User: The target is a phosphate/phosphite/phosphonate ABC transporter substrate-binding protein from Flavobacteriales: MKYIIISFLLSVLFIFQGTTHAQNLVPVESTIEHADKLRPCLLVYVDPEPKTLKKAWRDFLKEKYDFKLKGIGFLSNKDVLSAKKVTLPAISPNALDFYTEIVPDANGSQMKVFASYG

The starting antibody Fv is: VH: QVQLVQSGAEVRKPGASVTVSCKTSGYTFTDYTIVWVRQAPGQGLEWMGVINPEDGLTYFAQKFKGRVTLTRDTSTSTVFMELSSLRSDDTAIYYCARRVYLYDGDEIIDYLDFWGQGTLVTVSS VL: DIVMTQSPLSLPVTPGEAASISCRSSQSLVYSDGDIYVDWYLQKPGQSPQLLIYLVSNRYTGVPHRFSGSGSGTEFTLKISRVEAEDVGVYYCMQNLKGFTFGQGTKVEIK

Predicted structure:
């Protein structure tokens, strides 16, 4: 993952943390299988259960960045949401694809975020 | 208005290949995935595979892995299904269908809302 | 490897009477967020399939209210409260939790 993308993802998670008020997020580097390849991502554990988290995350990304999350991840995988061809001029002149995987965890949800140039 | 228009009927001999096209209109081609389903004479529906037109990624039913290829041409909003090494039991009507697979804010929606008219492929000697 | 089993396979009905079609899955279709991915499709004679119901019980746009879906876990039902002549055709349940699997179909006919 390019350092610019990592810095963006960290800033997104930090701002999201501020809007939830209830939790400190501790992002760590991890990997996720996407499109038959292992992709670098940021992993965080979040208190809300998956349905609640997906809604809060969708609303946050729409409000803050005008991202429109869709259920178009890996074709048979309903855990992944995406916002494709989003433009963030401060990070890159090129459009990028933004992905989130949200799955159940013992005390809430496991969330992985990653991005790639399209 | 959303339409999926398939290519015409095909006749092939065993061992050959066939390609069926599915031209879409009335919506943004790359926003929805396309599912392929077949129906042998007098039989039910059988899923073959799915393609995401945006990135070209595919996923196939186990029965068809290695024999089916799905491709797309974004400039013509068209999906192609190729079935190789044809046998007589591949005689069927082949359908493309638009898959709505999206998050609406509360739940992930997943269904097949518009279907092509079907393409008869007959495999006989 | 999910199998969908429909019953009955043939259902002759009198117009105006109710009809009920059952579908059983070989394993739970409950997704981790609690949603259940079962659709119902109707294929009228000589036509392509058309969507009736998604997520067990949601009517697709334009589908008459006489169609209703229910079920949980592994057992699902499509009901037609008052069958009309235009309802003739083959009804398929489908799971789309893992790939797509259709039931065998239930042929509804006017007797």
């Amino acid at each position: 993952m390019k350092y610019i993308i990592i810095s963006f993802l960290l800033s997104v998670l930090f701002i999201f943390q501020g809007t939830t008020h209830a939790q400190n997020l501790v992002p760590v580097e991890s990997t996720i299988e996407h499109a038959d390849k292992l992709r670098p991502c940021l992993l965080v554990y979040v208190d809300p259960e998956p349905k609640t988290l997906k809604k809060a995350w969708r609303d946050f990304l729409k409000e803050k960045y005008d991202f429109k999350l869709k259920g178009i991840g890996f074709l048979s995988n309903k855990d992944v949401l995406s916002a494709k061809k989003v433009t963030l001029p401060a990070i890159s002149p090129n459009a990028l694809d933004f992905y989130t995987e949200i799955v159940p965890d013992a005390n809430g949800s496991q969330m992985k975020v990653f991005a790639s140039y399209g | 208005q959303v339409q999926l228009v398939q290519s015409g009927a095909e006749v092939r001999k065993p061992g050959a290949s066939v390609t069926v096209s599915c031209k879409t209109s009335g919506y943004t081609f790359t926003d929805y995935t396309i599912v392929w389903v077949r129906q042998a004479p007098g039989q039910g529906l059988e899923w073959m595979g799915v393609i995401n037109p945006e990135d070209g990624l595919t996923y196939f039913a186990q029965k068809f892995k290695g024999r089916v290829t799905l491709t797309r041409d974004t400039s013509t909003s068209t999906v192609f299904m190729e079935l190789s090494s044809l046998r007589s039991d591949d005689t069927a009507i082949y359908y493309c269908a638009r898959r709505v697979y999206l998050y609406d804010g509360d739940e992930i929606i997943d269904y097949l809302d518009f279907w092509g008219q079907g393409t008869l492929v007959t495999v006989s000697s | 490897d999910i199998v969908m089993t429909q019953s009955p396979l043939s259902l002759p009905v009198t117009p105006g009477e109710a009809a009920s079609i059952s579908c059983r899955s070989s394993q739970s279709l409950v997704y981790s967020d609690g949603d259940i991915y079962v659709d119902w499709y109707l294929q009228k004679p000589g036509q392509s399939p058309q969507l009736l119901i998604y997520l067990v019980s949601n009517r697709y746009t334009g589908v008459p209210h006489r169609f209703s879906g229910s079920g949980s876990g592994t057992e699902f039902t499509l009901k037609i409260s008052r069958v009309e002549a235009e309802d003739v055709g083959v009804y398929y349940c489908m799971q789309n939790l893992k790939g797509f699997t259709f039931g065998q179909g239930t042929k509804v006919e006017i007797k």

What site are we looking at?

Expert: It includes helical K51, K54, K55 and R58, strand residues K70, I72, L81, K84, K85 and P104, and loop residues L69 and G73 through D79. The starting Fv has no dependable pose on the target. All structures and binding effects here are computed, not measured.

Numbering is sequential along each chain. Binder residues are marked VH or VL, and unmarked residues are the target's. Each variant is compared with its parent, the best design so far.

User: What's VH Y103→F, in CDR-H3, likely to do to binding?

Expert: Likely enhance it. The Fv now settles into a pose, with VH F103 against K54, R58 and L69. An aromatic ring plausibly suits leucine and the long carbon stems of lysine and arginine, though without an earlier pose it is unclear why losing the hydroxyl helps. This becomes the parent.

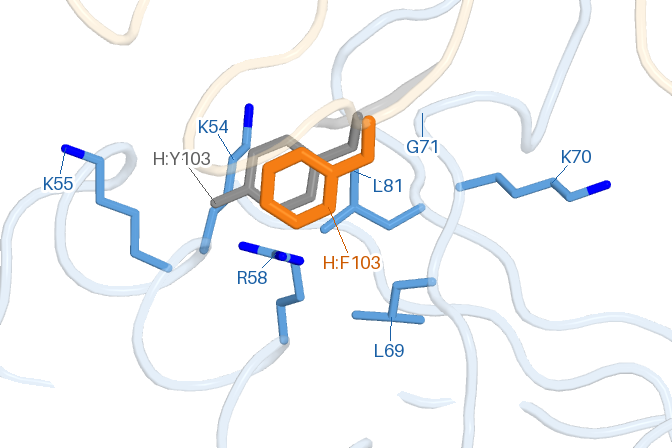
VH Y103→F near K54, R58 and L69, with the old side chain gray, the new one orange and target residues blue. Here and below, any dashes link polar atoms that lie close in one sampled model; the discussion ignores those that don't recur across predictions.

User: Is predicted binding stronger or weaker with VL D33→G, in CDR-L1?

Expert: Weaker. VL D33 rests against K51 in the parent, and the variant has no reliable pose. Glycine removes a negative charge beside a lysine and may also loosen the loop. The parent stays.

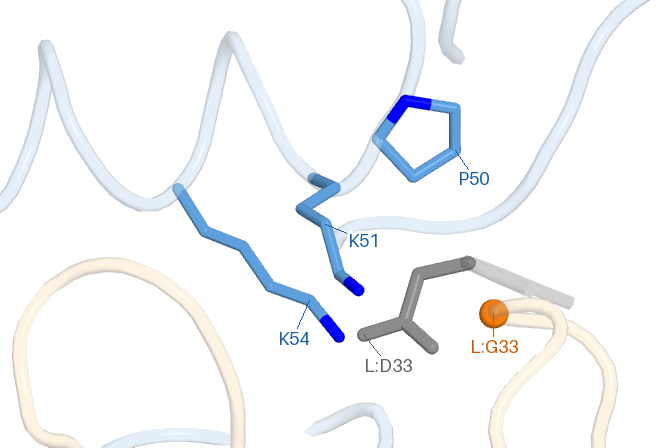
VL D33→G with P50, K51 and K54.

User: Does VH R99→P + VL L97→F make the binder stickier?

Expert: No, it is predicted to be less sticky, and the pose becomes uncertain. VH R99 in CDR-H3 hydrogen-bonds to the L75 backbone, despite sitting near the like-charged K78. Proline cannot donate that bond. VL L97 in CDR-L3 only grazes S76 and K78, where a ring might not fit. Either mutation could be responsible, and neither is kept.

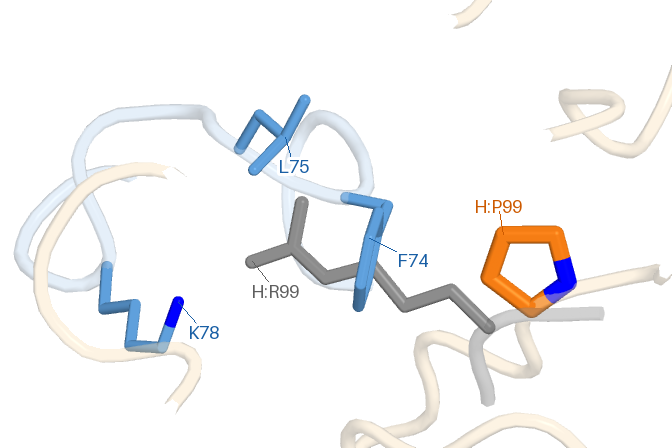
VH R99→P with F74, L75 and K78.

User: Claim: VH E54→Q + VH I108→Y binds better than the parent. Agree or disagree?

Expert: Disagree; it is predicted to bind worse, with no clear placement. VH E54 in CDR-H2 lies against K84, and glutamine gives up the complementary charge. VH I108 in CDR-H3 brushes K54 and L81, where tyrosine may be too bulky. The effects can't be separated, and both mutations are dropped.

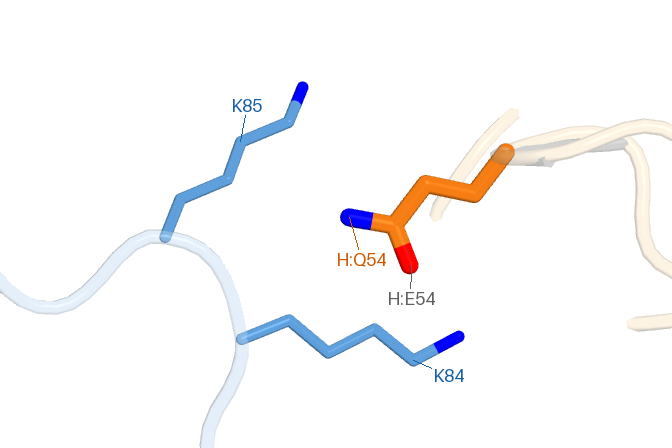
VH E54→Q near K84 and K85, with the variant laid onto the parent's pose.

User: What should we expect from VH D55→Y + VL S32→M?

Expert: Likely much weaker binding. VH D55 in CDR-H2 forms a salt bridge with K84, which tyrosine cannot replace. VL S32 in CDR-L1 sits against P104, perhaps with too little room for methionine. The pair leaves no trustworthy pose, so the parent stays.

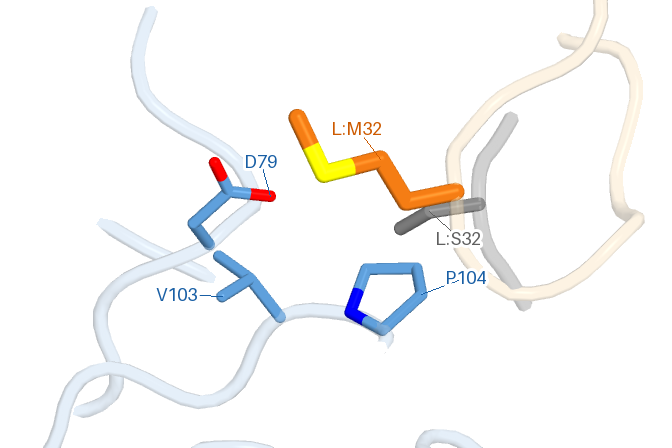
VL S32→M with D79, V103 and P104.

User: Stronger or weaker for VL Y37→Q, in CDR-L1?

Expert: Weaker, by prediction. VL Y37 lies against K78, and with glutamine the model cannot place the Fv reliably. The broad ring probably supports the lysine in a way that a flexible amide cannot. Tyrosine stays.

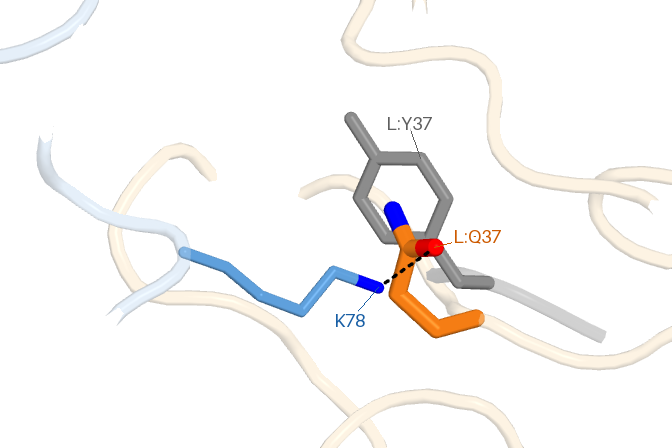
VL Y37→Q with K78.

User: Is VH F103→M + VL Y31→I stickier?

Expert: No, it is predicted to be far less sticky, with no settled pose. Methionine replaces the ring that meets K54, R58 and L69. VL Y31 in CDR-L1 rests on K78 and D79 and hydrogen-bonds to their backbones, as well as to the K54 and D79 side chains. Isoleucine's side chain cannot hydrogen-bond. Either loss could matter, and the pair is discarded.

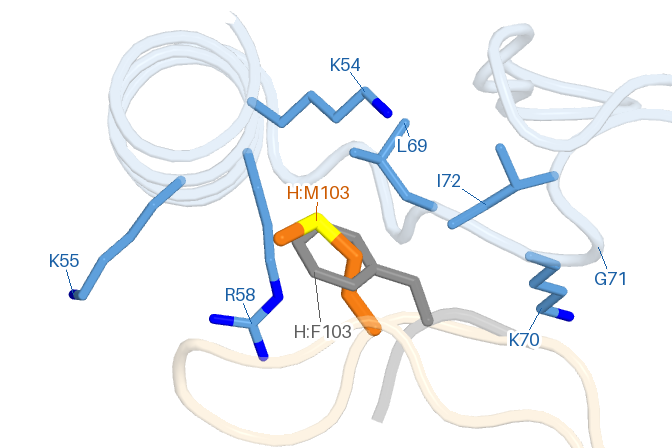
VH F103→M with K54, R58, L69 and neighboring residues.

User: Claim: VH Y101→F + VL D35→R beats the parent. Agree?

Expert: Disagree; it is predicted to bind far worse, and the pose dissolves. VH Y101 in CDR-H3 touches G71 and K78 and hydrogen-bonds to the K78 backbone. Phenylalanine keeps the ring but lacks the hydroxyl. VL D35 in CDR-L1 forms a salt bridge with K51, so arginine could turn attraction into repulsion. The parent stays.

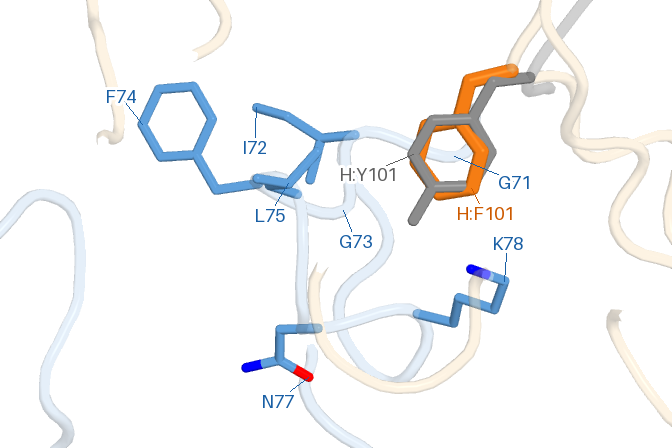
VH Y101→F with G71, I72, L75 and K78.

User: What's VH Y101→F likely to do alone?

Expert: Likely enhance binding, which points to VL D35→R as the previous variant's problem. VH F101 still touches G71 and K78, and trades the hydrogen bond to K78 for a backbone-to-backbone bond with G71. VH F103 gains contact with K55 and a backbone bond to L69, while VH E54 takes over the K70 salt bridge from VH D31. Losing the hydroxyl may let CDR-H3 seat more closely. This is the new parent.

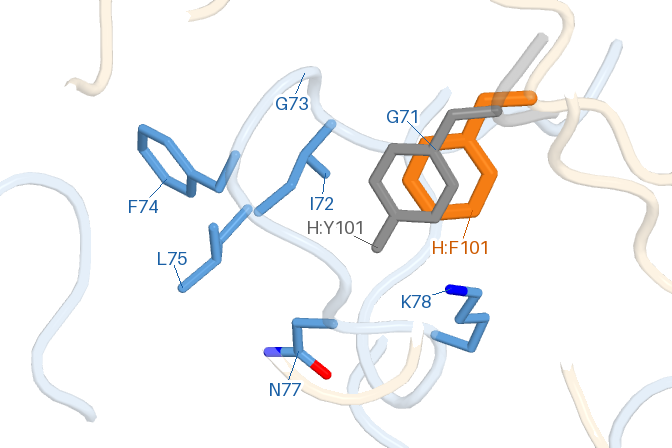
VH Y101→F by itself, with G71, I72, L75 and K78.

User: Pick the word for VL F100→Y, in CDR-L3: stronger or weaker?

Expert: Much weaker, as modelled. VL F100 has no lasting target contact, whereas tyrosine reaches L75. VH V50 also meets L75, and VH L57 meets A35. However, VH F103 loses its K55 contact and L69 backbone bond, and the K70 salt bridge reverts to VH D31. The added hydroxyl seems to shift the fit unfavorably, so phenylalanine stays.

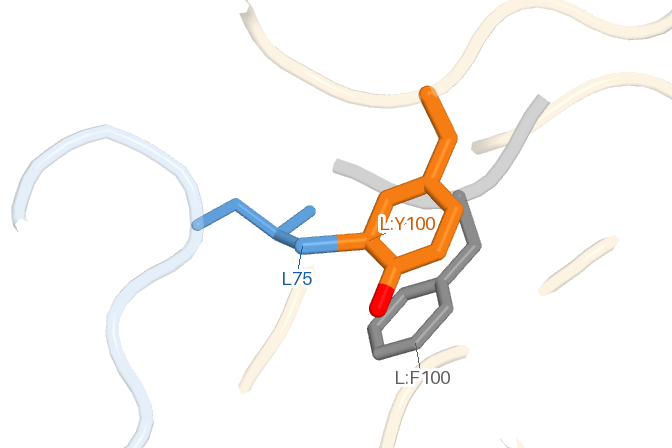
VL F100→Y with L75.

User: Does VH N52→D, in CDR-H2, make it stickier?

Expert: No, the prediction is less sticky. VH N52 only skims I72, G73 and K84. Aspartate forms a salt bridge with K84, and VH D106 gains one with K55. But VH F103 loses its hold on K55 and L69, and VH I108 leaves K78. Exposed charge pairs may not repay that lost packing. The parent stays.

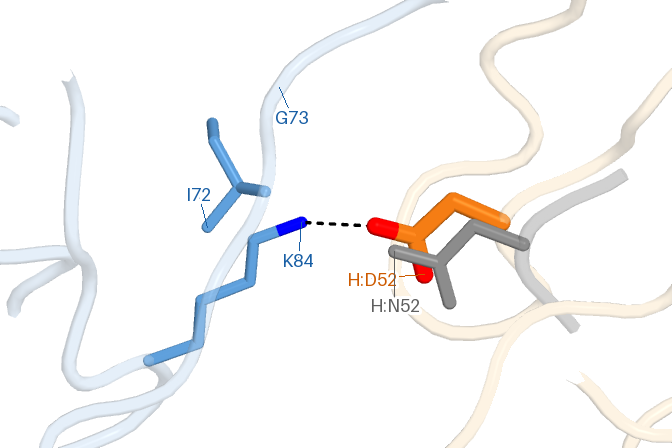
VH N52→D with I72, G73 and K84.

User: Claim: VH L57→E + VH I108→L is a better binder. Agree or disagree?

Expert: Disagree; predicted binding is far worse. VH L57 in CDR-H2 rests on F74, while glutamate only grazes F74 and A35. VH I108 meets K54, K78 and L81, but leucine keeps only L81, suggesting that branching matters here. VH D106 gains a salt bridge with R58, yet the VH E54 bridge to K70 and the VH R99 bond to L75 disappear. Neither mutation is kept.

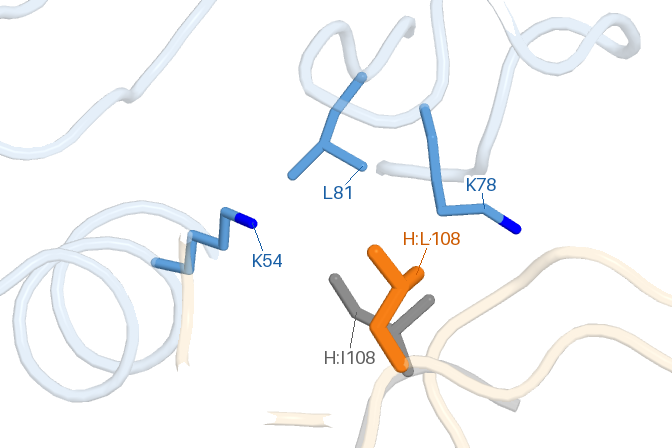
VH I108→L with K54, K78 and L81.

User: What's the likely effect of VH N52→D + VH L57→E?

Expert: Likely diminished binding. Both new acids form salt bridges with K84, replacing light contacts at VH 52 and the F74 contact at VH 57. VH D106 pairs with K55. Meanwhile VH R99 loses its bond to L75, and VH F103 again loses K55 and L69. Extra salt bridges seem to come at the expense of CDR-H3's fit, and the parent stays.

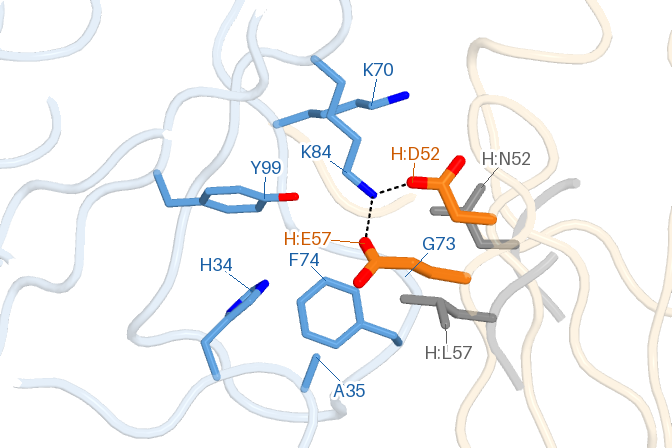
VH N52→D + VH L57→E with G73, F74 and K84.

User: Stronger or weaker with VH T33→N + VH F103→Y?

Expert: Predicted stronger. In CDR-H1, VH 33 moves from grazing G73 to grazing L75. The restored VH Y103 keeps R58 and L81, exchanges K54 and K55 for K70, and shifts its backbone bond from L69 to K70. VH V50 meets L75, VH E54 leaves K70 for salt bridges with K84 and K85, and VH F101 loses its G71 backbone bond.

Neither mutation can take sole credit, but the preferred ring at VH 103 appears to depend on its surroundings. Both carry forward.

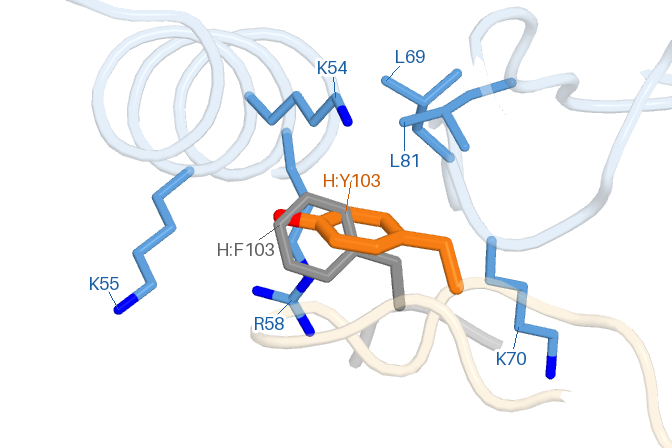
VH F103→Y with R58, L69, K70 and L81.

User: Is VH L57→E + VH E107→N stickier?

Expert: Yes, it is predicted to be stickier. VH L57 touches A35 in this parent, whereas glutamate lies against L75, presumably through its carbon stem. VH E107 in CDR-H3 has no persistent contact, and asparagine just brushes K51. These small changes don't clearly explain the gain, and VH L57→E also appeared in variants that fared worse. The pair joins the parent.

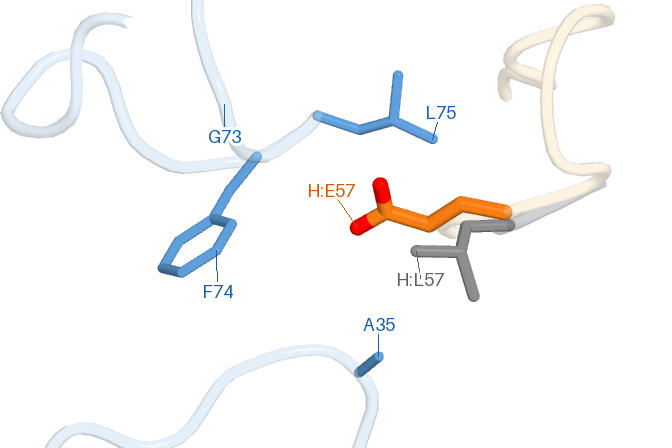
VH L57→E with A35, F74 and L75.

User: Claim: VH N52→D + VL D35→T improves on that parent. Agree?

Expert: Disagree; it is predicted to bind far worse, with no dependable pose. VH N52 now rests against L75, where a charge may be poorly tolerated, and threonine cannot keep the VL D35 salt bridge to K51. Both could contribute, and neither is kept.

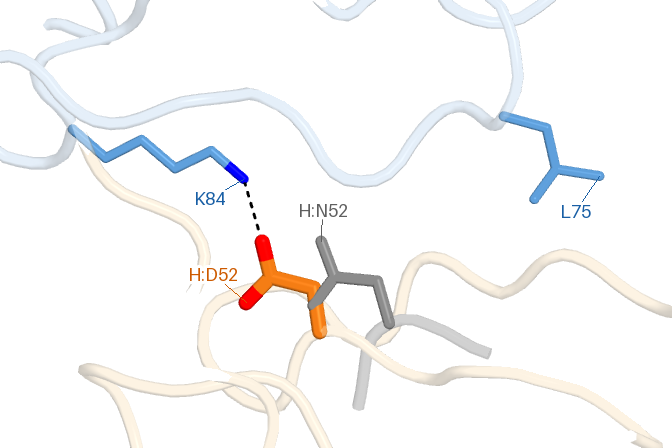
VH N52→D with L75 and K84.

User: Which design comes out best overall?

Expert: The one carrying VH T33→N + VH L57→E + VH Y101→F + VH E107→N, with VH 103 back to tyrosine and VL unchanged. It has a confidently modelled interface and is predicted to bind far better than the start: VH: QVQLVQSGAEVRKPGASVTVSCKTSGYTFTDYNIVWVRQAPGQGLEWMGVINPEDGETYFAQKFKGRVTLTRDTSTSTVFMELSSLRSDDTAIYYCARRVFLYDGDNIIDYLDFWGQGTLVTVSS VL: DIVMTQSPLSLPVTPGEAASISCRSSQSLVYSDGDIYVDWYLQKPGQSPQLLIYLVSNRYTGVPHRFSGSGSGTEFTLKISRVEAEDVGVYYCMQNLKGFTFGQGTKVEIK

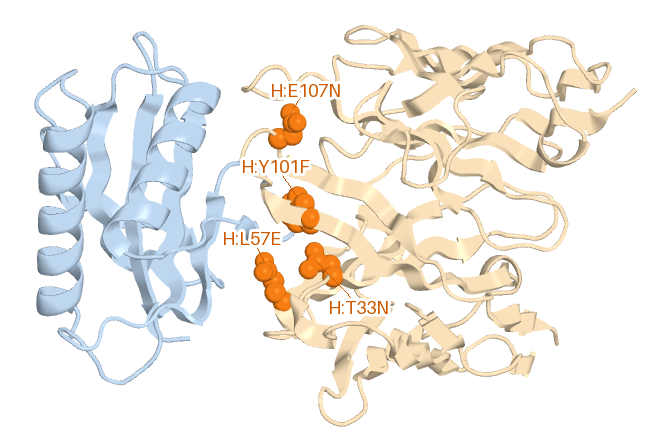
The final complex, with the target pale blue, the binder pale orange and side chains that differ from the start as orange spheres.

User: So what does this target want from a binder?

Expert: The predictions favor close packing around L75 and K78. L75 is enclosed by VH N33, V50, N52, E57, Y59 and F101, and VH R99 bonds to its backbone. K78 is held by the rings of VH F101, VL Y31 and VL Y37, the branched VH I108 and a salt bridge from VH D110. VL Y31 also hydrogen-bonds to D79. An aromatic ring at VH 103 suits the surface formed by K54, R58, K70 and L81.

Around that core, they favor acids facing lysines: VL D33 and VL D35 at K51, VH D106 at K55, and VH E54 at K84 and K85.

They disfavor removing the CDR-L1 acids or tyrosines, adding a hydroxyl at VL 100 and putting aspartate at VH 52, though some of that evidence comes from paired mutations. Above all, avoid gaining a salt bridge at the cost of CDR-H3's packing and backbone hydrogen bonds.